# Editing a nanobody against a Thermincola monooxygenase

The target is the antibiotic biosynthesis monooxygenase from Thermincola.

Target sequence: MIISIGRLVFKPGMEAKGLETVFENSALGAEQKGCLEATVLQNLDNPAEVLLISKWQDQVSYSNAITNLKRDPKARRLFLKVLPQLEKQPTYASYKILPT

Starting nanobody, numbered sequentially along the chain: EVQLQASGGGLVQAGGSLRLSCAASGRIAEIGSAAWFRQAPGKEREFVTAISWSSGSTSYTDSVKGRFTISRDNAKNTVYLEMNSLKPEDTAVYYCATRVTWSRNLVLPSSAYDYWGQGTQVTVSS

Structure prediction before any mutation:
């Protein structure tokens, strides 16, 4: 299993509108094969910052989901809708879960 | 930030029906889920049913399948539980709960839920 973390920072005053767009986009991602969990977090000290946390069965299922979403016209329109709401480029990273 | 109000409990005879409601105030996470749990006297709180806010997908514990139906009305931020063919074994306090995390598996322990209602008593007499 792996974790994907996306970090988005909205322009001042765009937080509510940006969250609407993020919730729509997250629903499309959650429908992809191999997505196990998905959550949207807001930074308590900076409400313009959100994290997109998703858990995936494996790296292959995650990579396939990204490819599918890049080809999906609805996902592409949502991405183009969110870009002008962002203060800066979103960042994404994938993480392996370490045994504890 | 989310407050849940469960209602619709009461006393019914075995074989009867009840409809529970759970209204959420505040913002719900549309990718999340809502569930009903129940707790009989002297027993642990147990999962009854859950529904995804976004997809409407449902899951039921085996003892209620075919008798209970969960539904939601996203416009009213409300979840319903229709209970038919009630048995004395269904007697419990029924709790509604919401979870903000989307999960493919809807059958989750009570510790997975973020917000809880106060509960409503359902009593089924013979």

All structures here were computed rather than measured, so every effect on binding is a prediction.

## Mutant 1

The nanobody received leucine in place of Arg27, asparagine in place of Arg99 and tyrosine in place of Ser103. Predicted binding was greatly reduced. Arg27 in CDR1 had rested against the target's Leu19 and Phe23, while Arg99 in CDR3 had formed a salt bridge with its Glu37. Asparagine cannot supply that charge, but without a reliable model of the complex no single edit could be blamed.

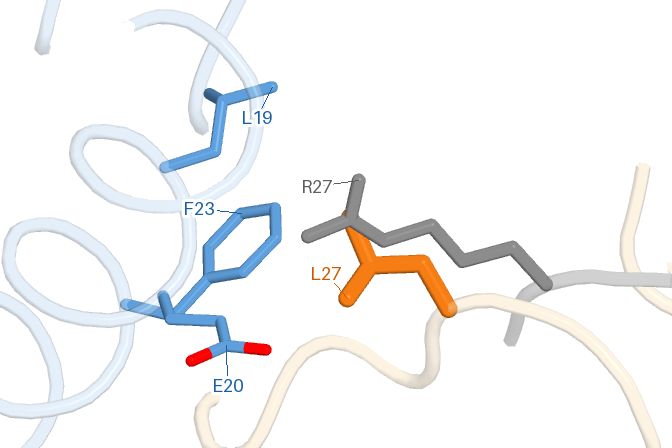
Leucine in place of Arg27 near target Leu19, Glu20 and Phe23, with the old side chain gray, the new one orange and target residues blue. In every panel, a dashed line is a polar contact in that particular model; the discussion ignores those that don't recur across predictions.

## Mutant 2

Serine in place of Arg104, in CDR3, reduced predicted binding. The arginine had hydrogen-bonded to the backbone of target Gln32 and Cys35, and its own backbone had paired with target Leu36. The mutant could not be placed with confidence, perhaps because serine is too short to make those side-chain bonds.

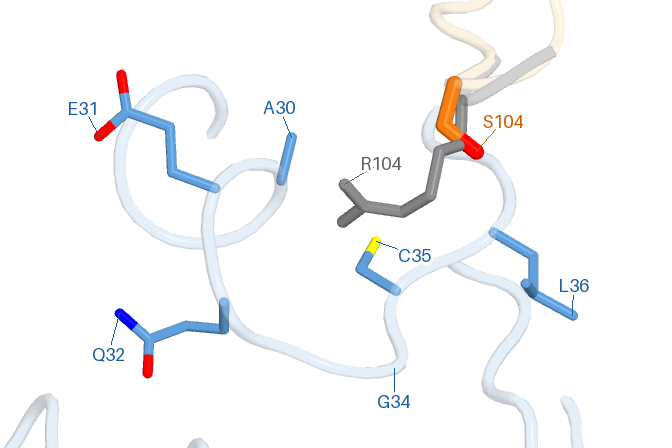
Serine in place of Arg104, overlaid on the baseline pose near target Gln32, Cys35 and Leu36.

## Mutant 3

With isoleucine in place of Arg99, phenylalanine in place of Thr101 and leucine in place of Trp102, predicted binding was sharply reduced. Thr101 had hydrogen-bonded to target Thr39, and Trp102 had lain against target Ala30, Cys35, Leu36 and Glu37. The edits removed a charge, a hydroxyl and a broad ring together, and no dependable pose remained.

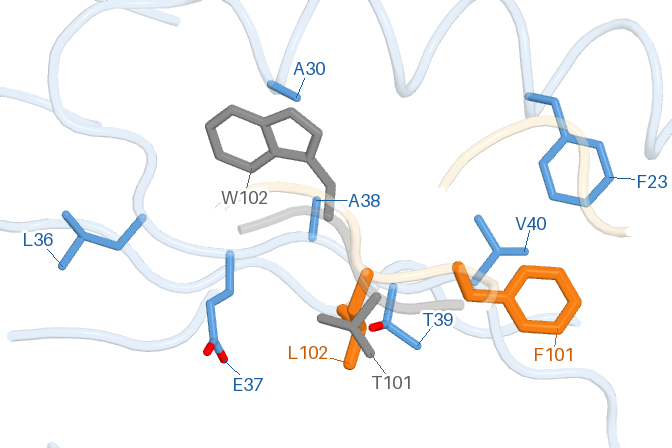
Leucine in place of Trp102 and phenylalanine in place of Thr101, overlaid on the baseline pose near target Ala30, Glu37 and Thr39.

## Mutant 4

Tyrosine in place of Trp102, alone, left predicted binding much reduced. Besides its ring contacts, Trp102 had made a backbone hydrogen bond with target Ala38. The smaller ring may have filled the site less well in this setting, though the model was too uncertain to show it.

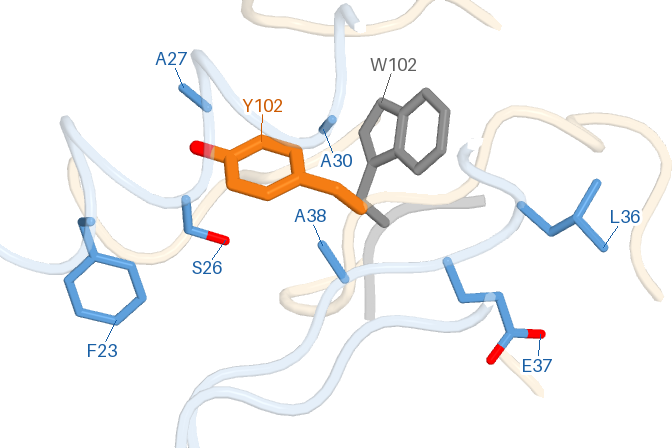
Tyrosine in place of Trp102, near target Ala30, Leu36, Glu37 and Ala38.

## Mutant 5

This mutant carried isoleucine in place of Thr101, leucine in place of Ser103 and lysine in place of Arg104. Predicted binding was strongly reduced. Isoleucine lacks a hydroxyl for target Thr39, and lysine keeps arginine's charge but not its branched hydrogen-bonding tip. Either loss could have mattered, but no trustworthy pose emerged.

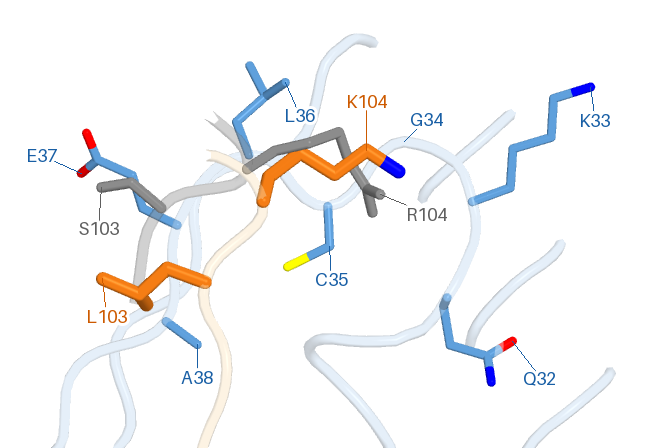
Lysine in place of Arg104 and leucine in place of Ser103, near target Gln32, Cys35 and Leu36.

## Mutant 6

Glutamate in place of Arg27, methionine in place of Ile31 and serine in place of Arg104 reduced predicted binding by a wide margin. Ile31, in CDR1, had nestled against target Ala27 and Ala38. The serine edit had already been costly alone, and the unresolved pose left the CDR1 edits' roles unclear.

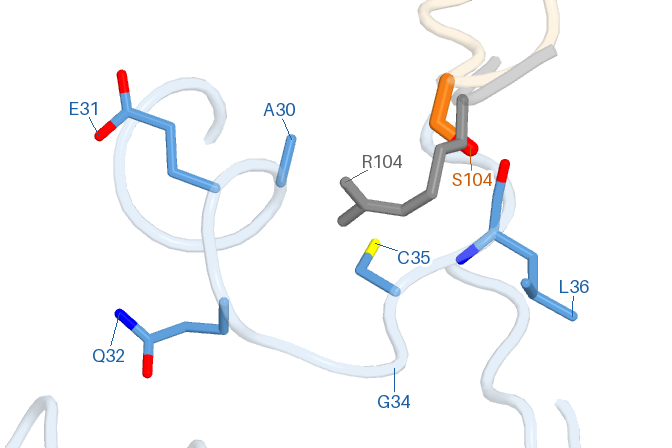
Serine in place of Arg104, overlaid on the baseline pose near target Gln32, Cys35 and Leu36.

## Mutant 7

Next came leucine in place of Ile31, tyrosine in place of Arg99 and threonine in place of Ser103. Predicted binding was greatly reduced, with no reliable pose. Although the leucine and threonine were modest changes, tyrosine removed the charge facing target Glu37, which is one possible explanation.

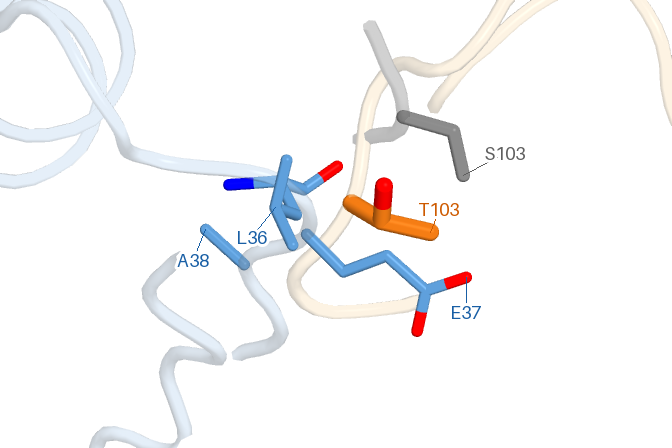
Threonine in place of Ser103, overlaid on the baseline pose near target Leu36, Glu37 and Ala38.

## Mutant 8

Tyrosine in place of Ser103 was enough by itself to leave predicted binding severely reduced. The serine had only grazed target Leu36 and Glu37, so lost contacts hardly explain this. No convincing pose was found; a bulky ring may have crowded the target or distorted CDR3.

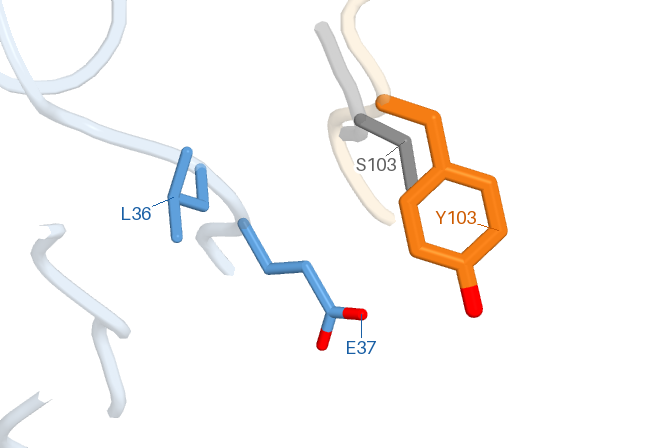
Tyrosine in place of Ser103, beside target Leu36 and Glu37.

## Mutant 9

The edits were leucine in place of Glu30, arginine in place of Ser52 and tyrosine in place of Trp102. Predicted binding improved, and this mutant became the baseline.

Neither Glu30 in CDR1 nor Ser52 in CDR2 had touched the target steadily. Now Leu30 brushed target Phe23 and Glu24, and Arg52 formed a salt bridge with target Glu31. Tyr102 kept tryptophan's contacts, packed against target Ala38 and added a hydrogen bond to the backbone of target Ala30. Meanwhile, the nanobody lost Arg99's salt bridge and Thr101's packing against target Thr39. Since the same tyrosine had fared badly alone, its value apparently depended on one or both accompanying edits.

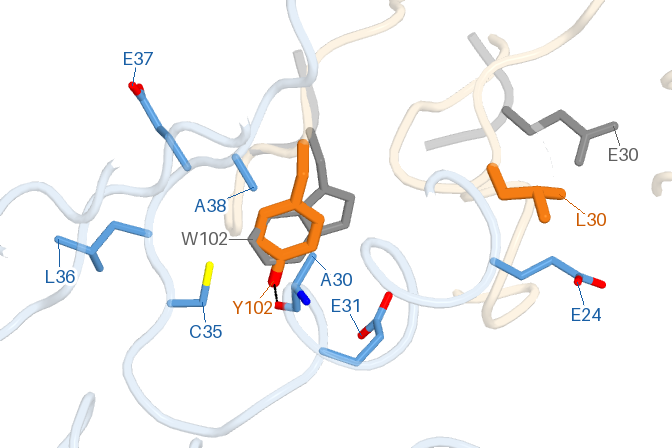
Tyrosine in place of Trp102 and leucine in place of Glu30, near target Glu24, Ala30, Glu31 and Ala38.

## Mutant 10

Arginine in place of Leu30, leucine in place of Thr101 and valine in place of Ser103 greatly reduced predicted binding relative to the new baseline. All three original residues had touched the target only lightly, so their contacts did not explain the uncertain pose. Extra nonpolar bulk on either side of the nanobody's Tyr102 may have unseated it.

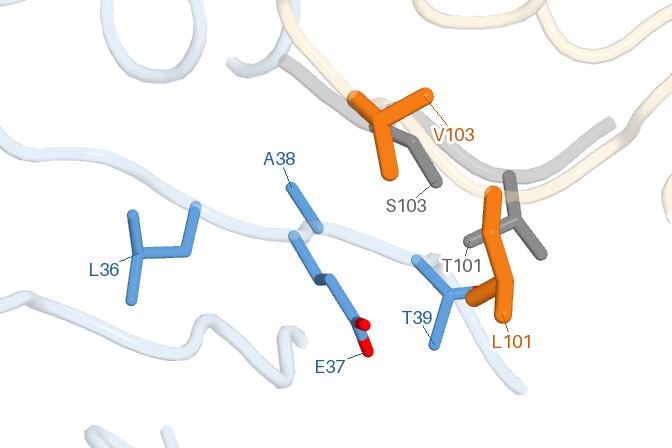
Leucine in place of Thr101 and valine in place of Ser103, near target Leu36, Glu37, Ala38 and Thr39.

## Mutant 11

With aspartate in place of Ser54, phenylalanine in place of Tyr102 and tyrosine in place of Arg104, predicted binding was much reduced. Ser54, in CDR2, had sat close to target Glu31, which could repel an aspartate. Phenylalanine also lacks the hydroxyl that probably bonded to the backbone of target Ala30. No firm pose was available to test either idea.

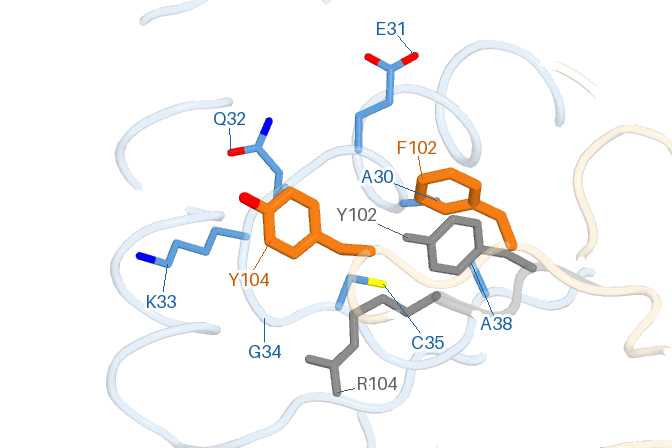
Phenylalanine in place of Tyr102 and tyrosine in place of Arg104, near target Ala30, Glu31 and Cys35.

## Mutant 12

This mutant combined serine in place of Thr101, lysine in place of Tyr102 and threonine in place of Arg104. Predicted binding was sharply reduced, and the placement was unreliable. A flexible, charged lysine seems a poor substitute for the ring spanning target Ala30 and Cys35 through Ala38, although that edit was not isolated.

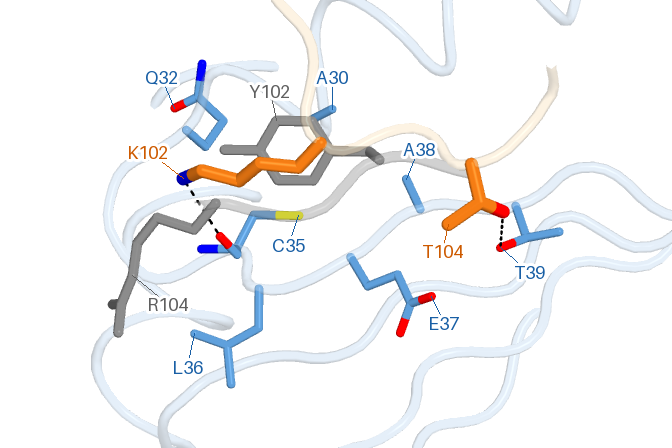
Lysine in place of Tyr102 and threonine in place of Arg104, near target Ala30, Cys35, Leu36 and Ala38.

## Mutant 13

Serine in place of Thr101, serine in place of Arg104 and aspartate in place of Asn105 together improved predicted binding. All three were carried into the baseline.

Thr101 had been barely in contact, whereas Ser101 hydrogen-bonded to target Thr39. Ser104 kept the backbone bond to target Leu36 and also packed against it. Position 105 made no steady contact before or after, and Arg52 lost its salt bridge. Serine at 104 had hurt the starting design, but arginine's side-chain bonds had since disappeared, plausibly making it cheaper to replace. No edit could be credited individually.

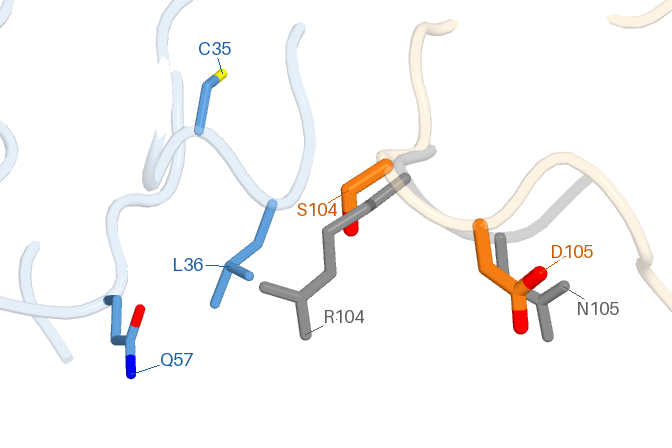
Serine in place of Arg104 and aspartate in place of Asn105, near target Cys35, Leu36 and Gln57.

## Mutant 14

The nanobody received leucine in place of Ala29, aspartate in place of Ser101 and glutamine in place of Tyr102. Predicted binding was heavily reduced. Ala29 had made no steady contact, but the other edits altered the partner of target Thr39 and removed the central ring. These are likely causes, though no secure pose confirmed them.

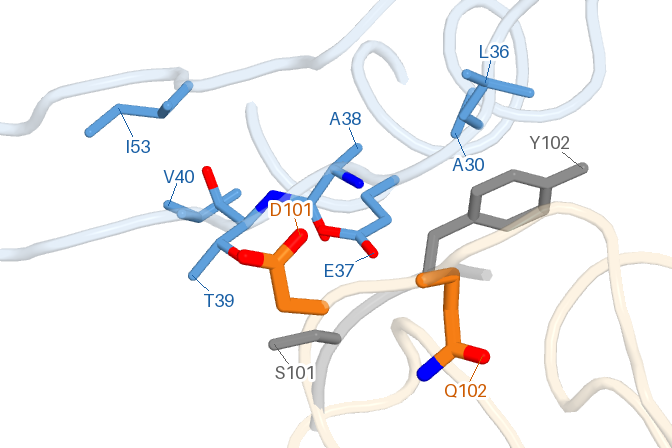
Glutamine in place of Tyr102 and aspartate in place of Ser101, overlaid on the baseline pose near target Ala30, Glu37 and Thr39.

## Mutant 15

Asparagine in place of Leu30, phenylalanine in place of Tyr102 and arginine in place of Ser103 left predicted binding far below the baseline's. Leu30 had lightly touched target Phe23, Glu24 and Ala27. The mutant could not be positioned reliably and repeated two suspect changes: a missing hydroxyl at 102 and added bulk at 103.

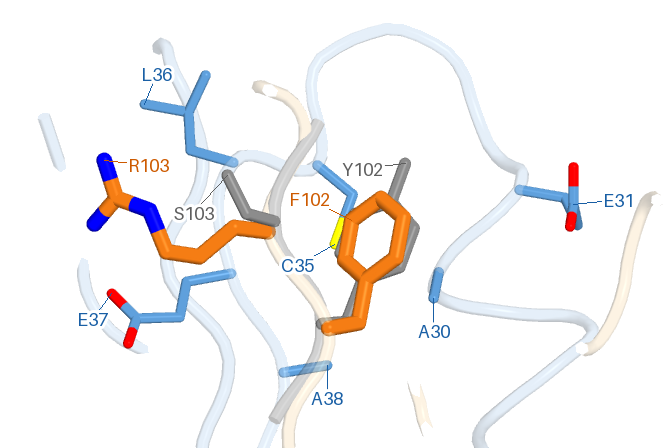
Phenylalanine in place of Tyr102 and arginine in place of Ser103, near target Ala30, Leu36 and Glu37.

## Mutant 16

Alanine in place of Ser54 improved predicted binding, and the edit was kept. The serine had hydrogen-bonded to target Glu31, whereas alanine only skimmed target Ala27 and Glu31. Elsewhere, the nanobody's Ala29 settled against target Phe23 and its Ile31 lost packing with target Thr39. A small shift in fit may have outweighed the lost bond, but the contacts do not fully explain the gain.

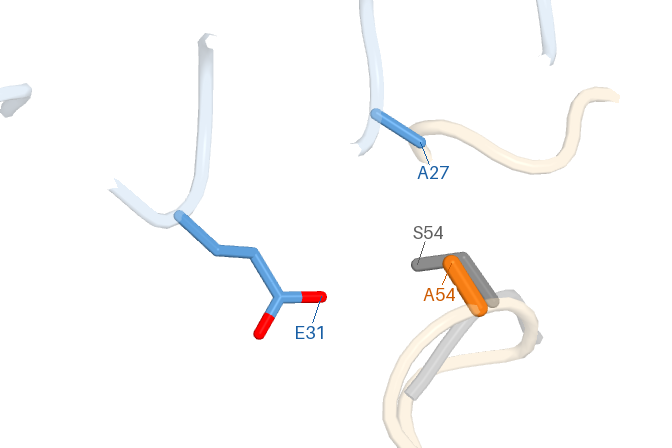
Alanine in place of Ser54, beside target Ala27 and Glu31.

## The final design

Mutant 16 was the best overall, with a confidently modelled interface and predicted binding greatly improved over the start. It carried the new residues Leu30, Arg52, Ala54, Ser101, Tyr102, Ser104 and Asp105.

Final sequence: EVQLQASGGGLVQAGGSLRLSCAASGRIALIGSAAWFRQAPGKEREFVTAIRWASGSTSYTDSVKGRFTISRDNAKNTVYLEMNSLKPEDTAVYYCATRVSYSSDLVLPSSAYDYWGQGTQVTVSS

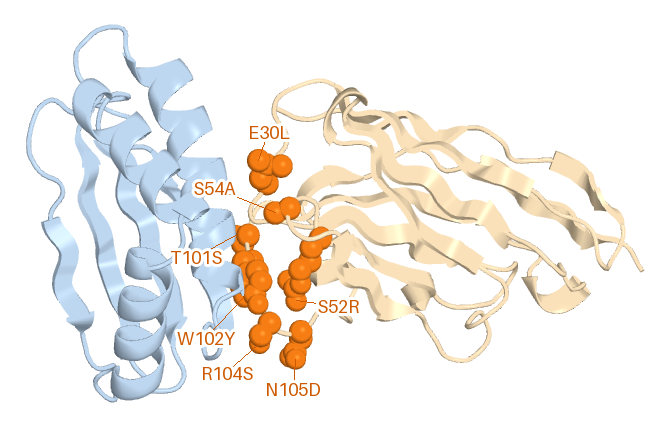
The final complex, with the target pale blue, the nanobody pale orange and side chains that differ from the start shown as orange spheres.

## What this target wants from a binder

The predictions favor a CDR3 lying along the target's Leu36–Thr39 strand, with backbone hydrogen bonds from nanobody position 102 to target Ala38 and from 104 to target Leu36. Position 102 suits a large aromatic residue: tryptophan at first, then tyrosine in the company of Leu30 and Arg52. Around it, small hydroxyl-bearing side chains fit at 101 and 103, and at 104 once arginine's side-chain bonds are gone.

On the target's helix, the models favor nonpolar packing, with the nanobody's Arg27, Ala29 and Ile31 against target Phe23 and its Leu30 against target Glu24. In CDR2, alanine is preferred to serine at 54, while Ser55 supplies a hydrogen bond to target Glu31.

The predictions argue against a bulky ring at 103 and, from combined edits only, against large nonpolar residues at 101 or losing the ring or hydroxyl of Tyr102. They also caution against judging an edit in just one setting, since Tyr102 and Ser104 each reduced predicted binding alone yet belonged to the best design.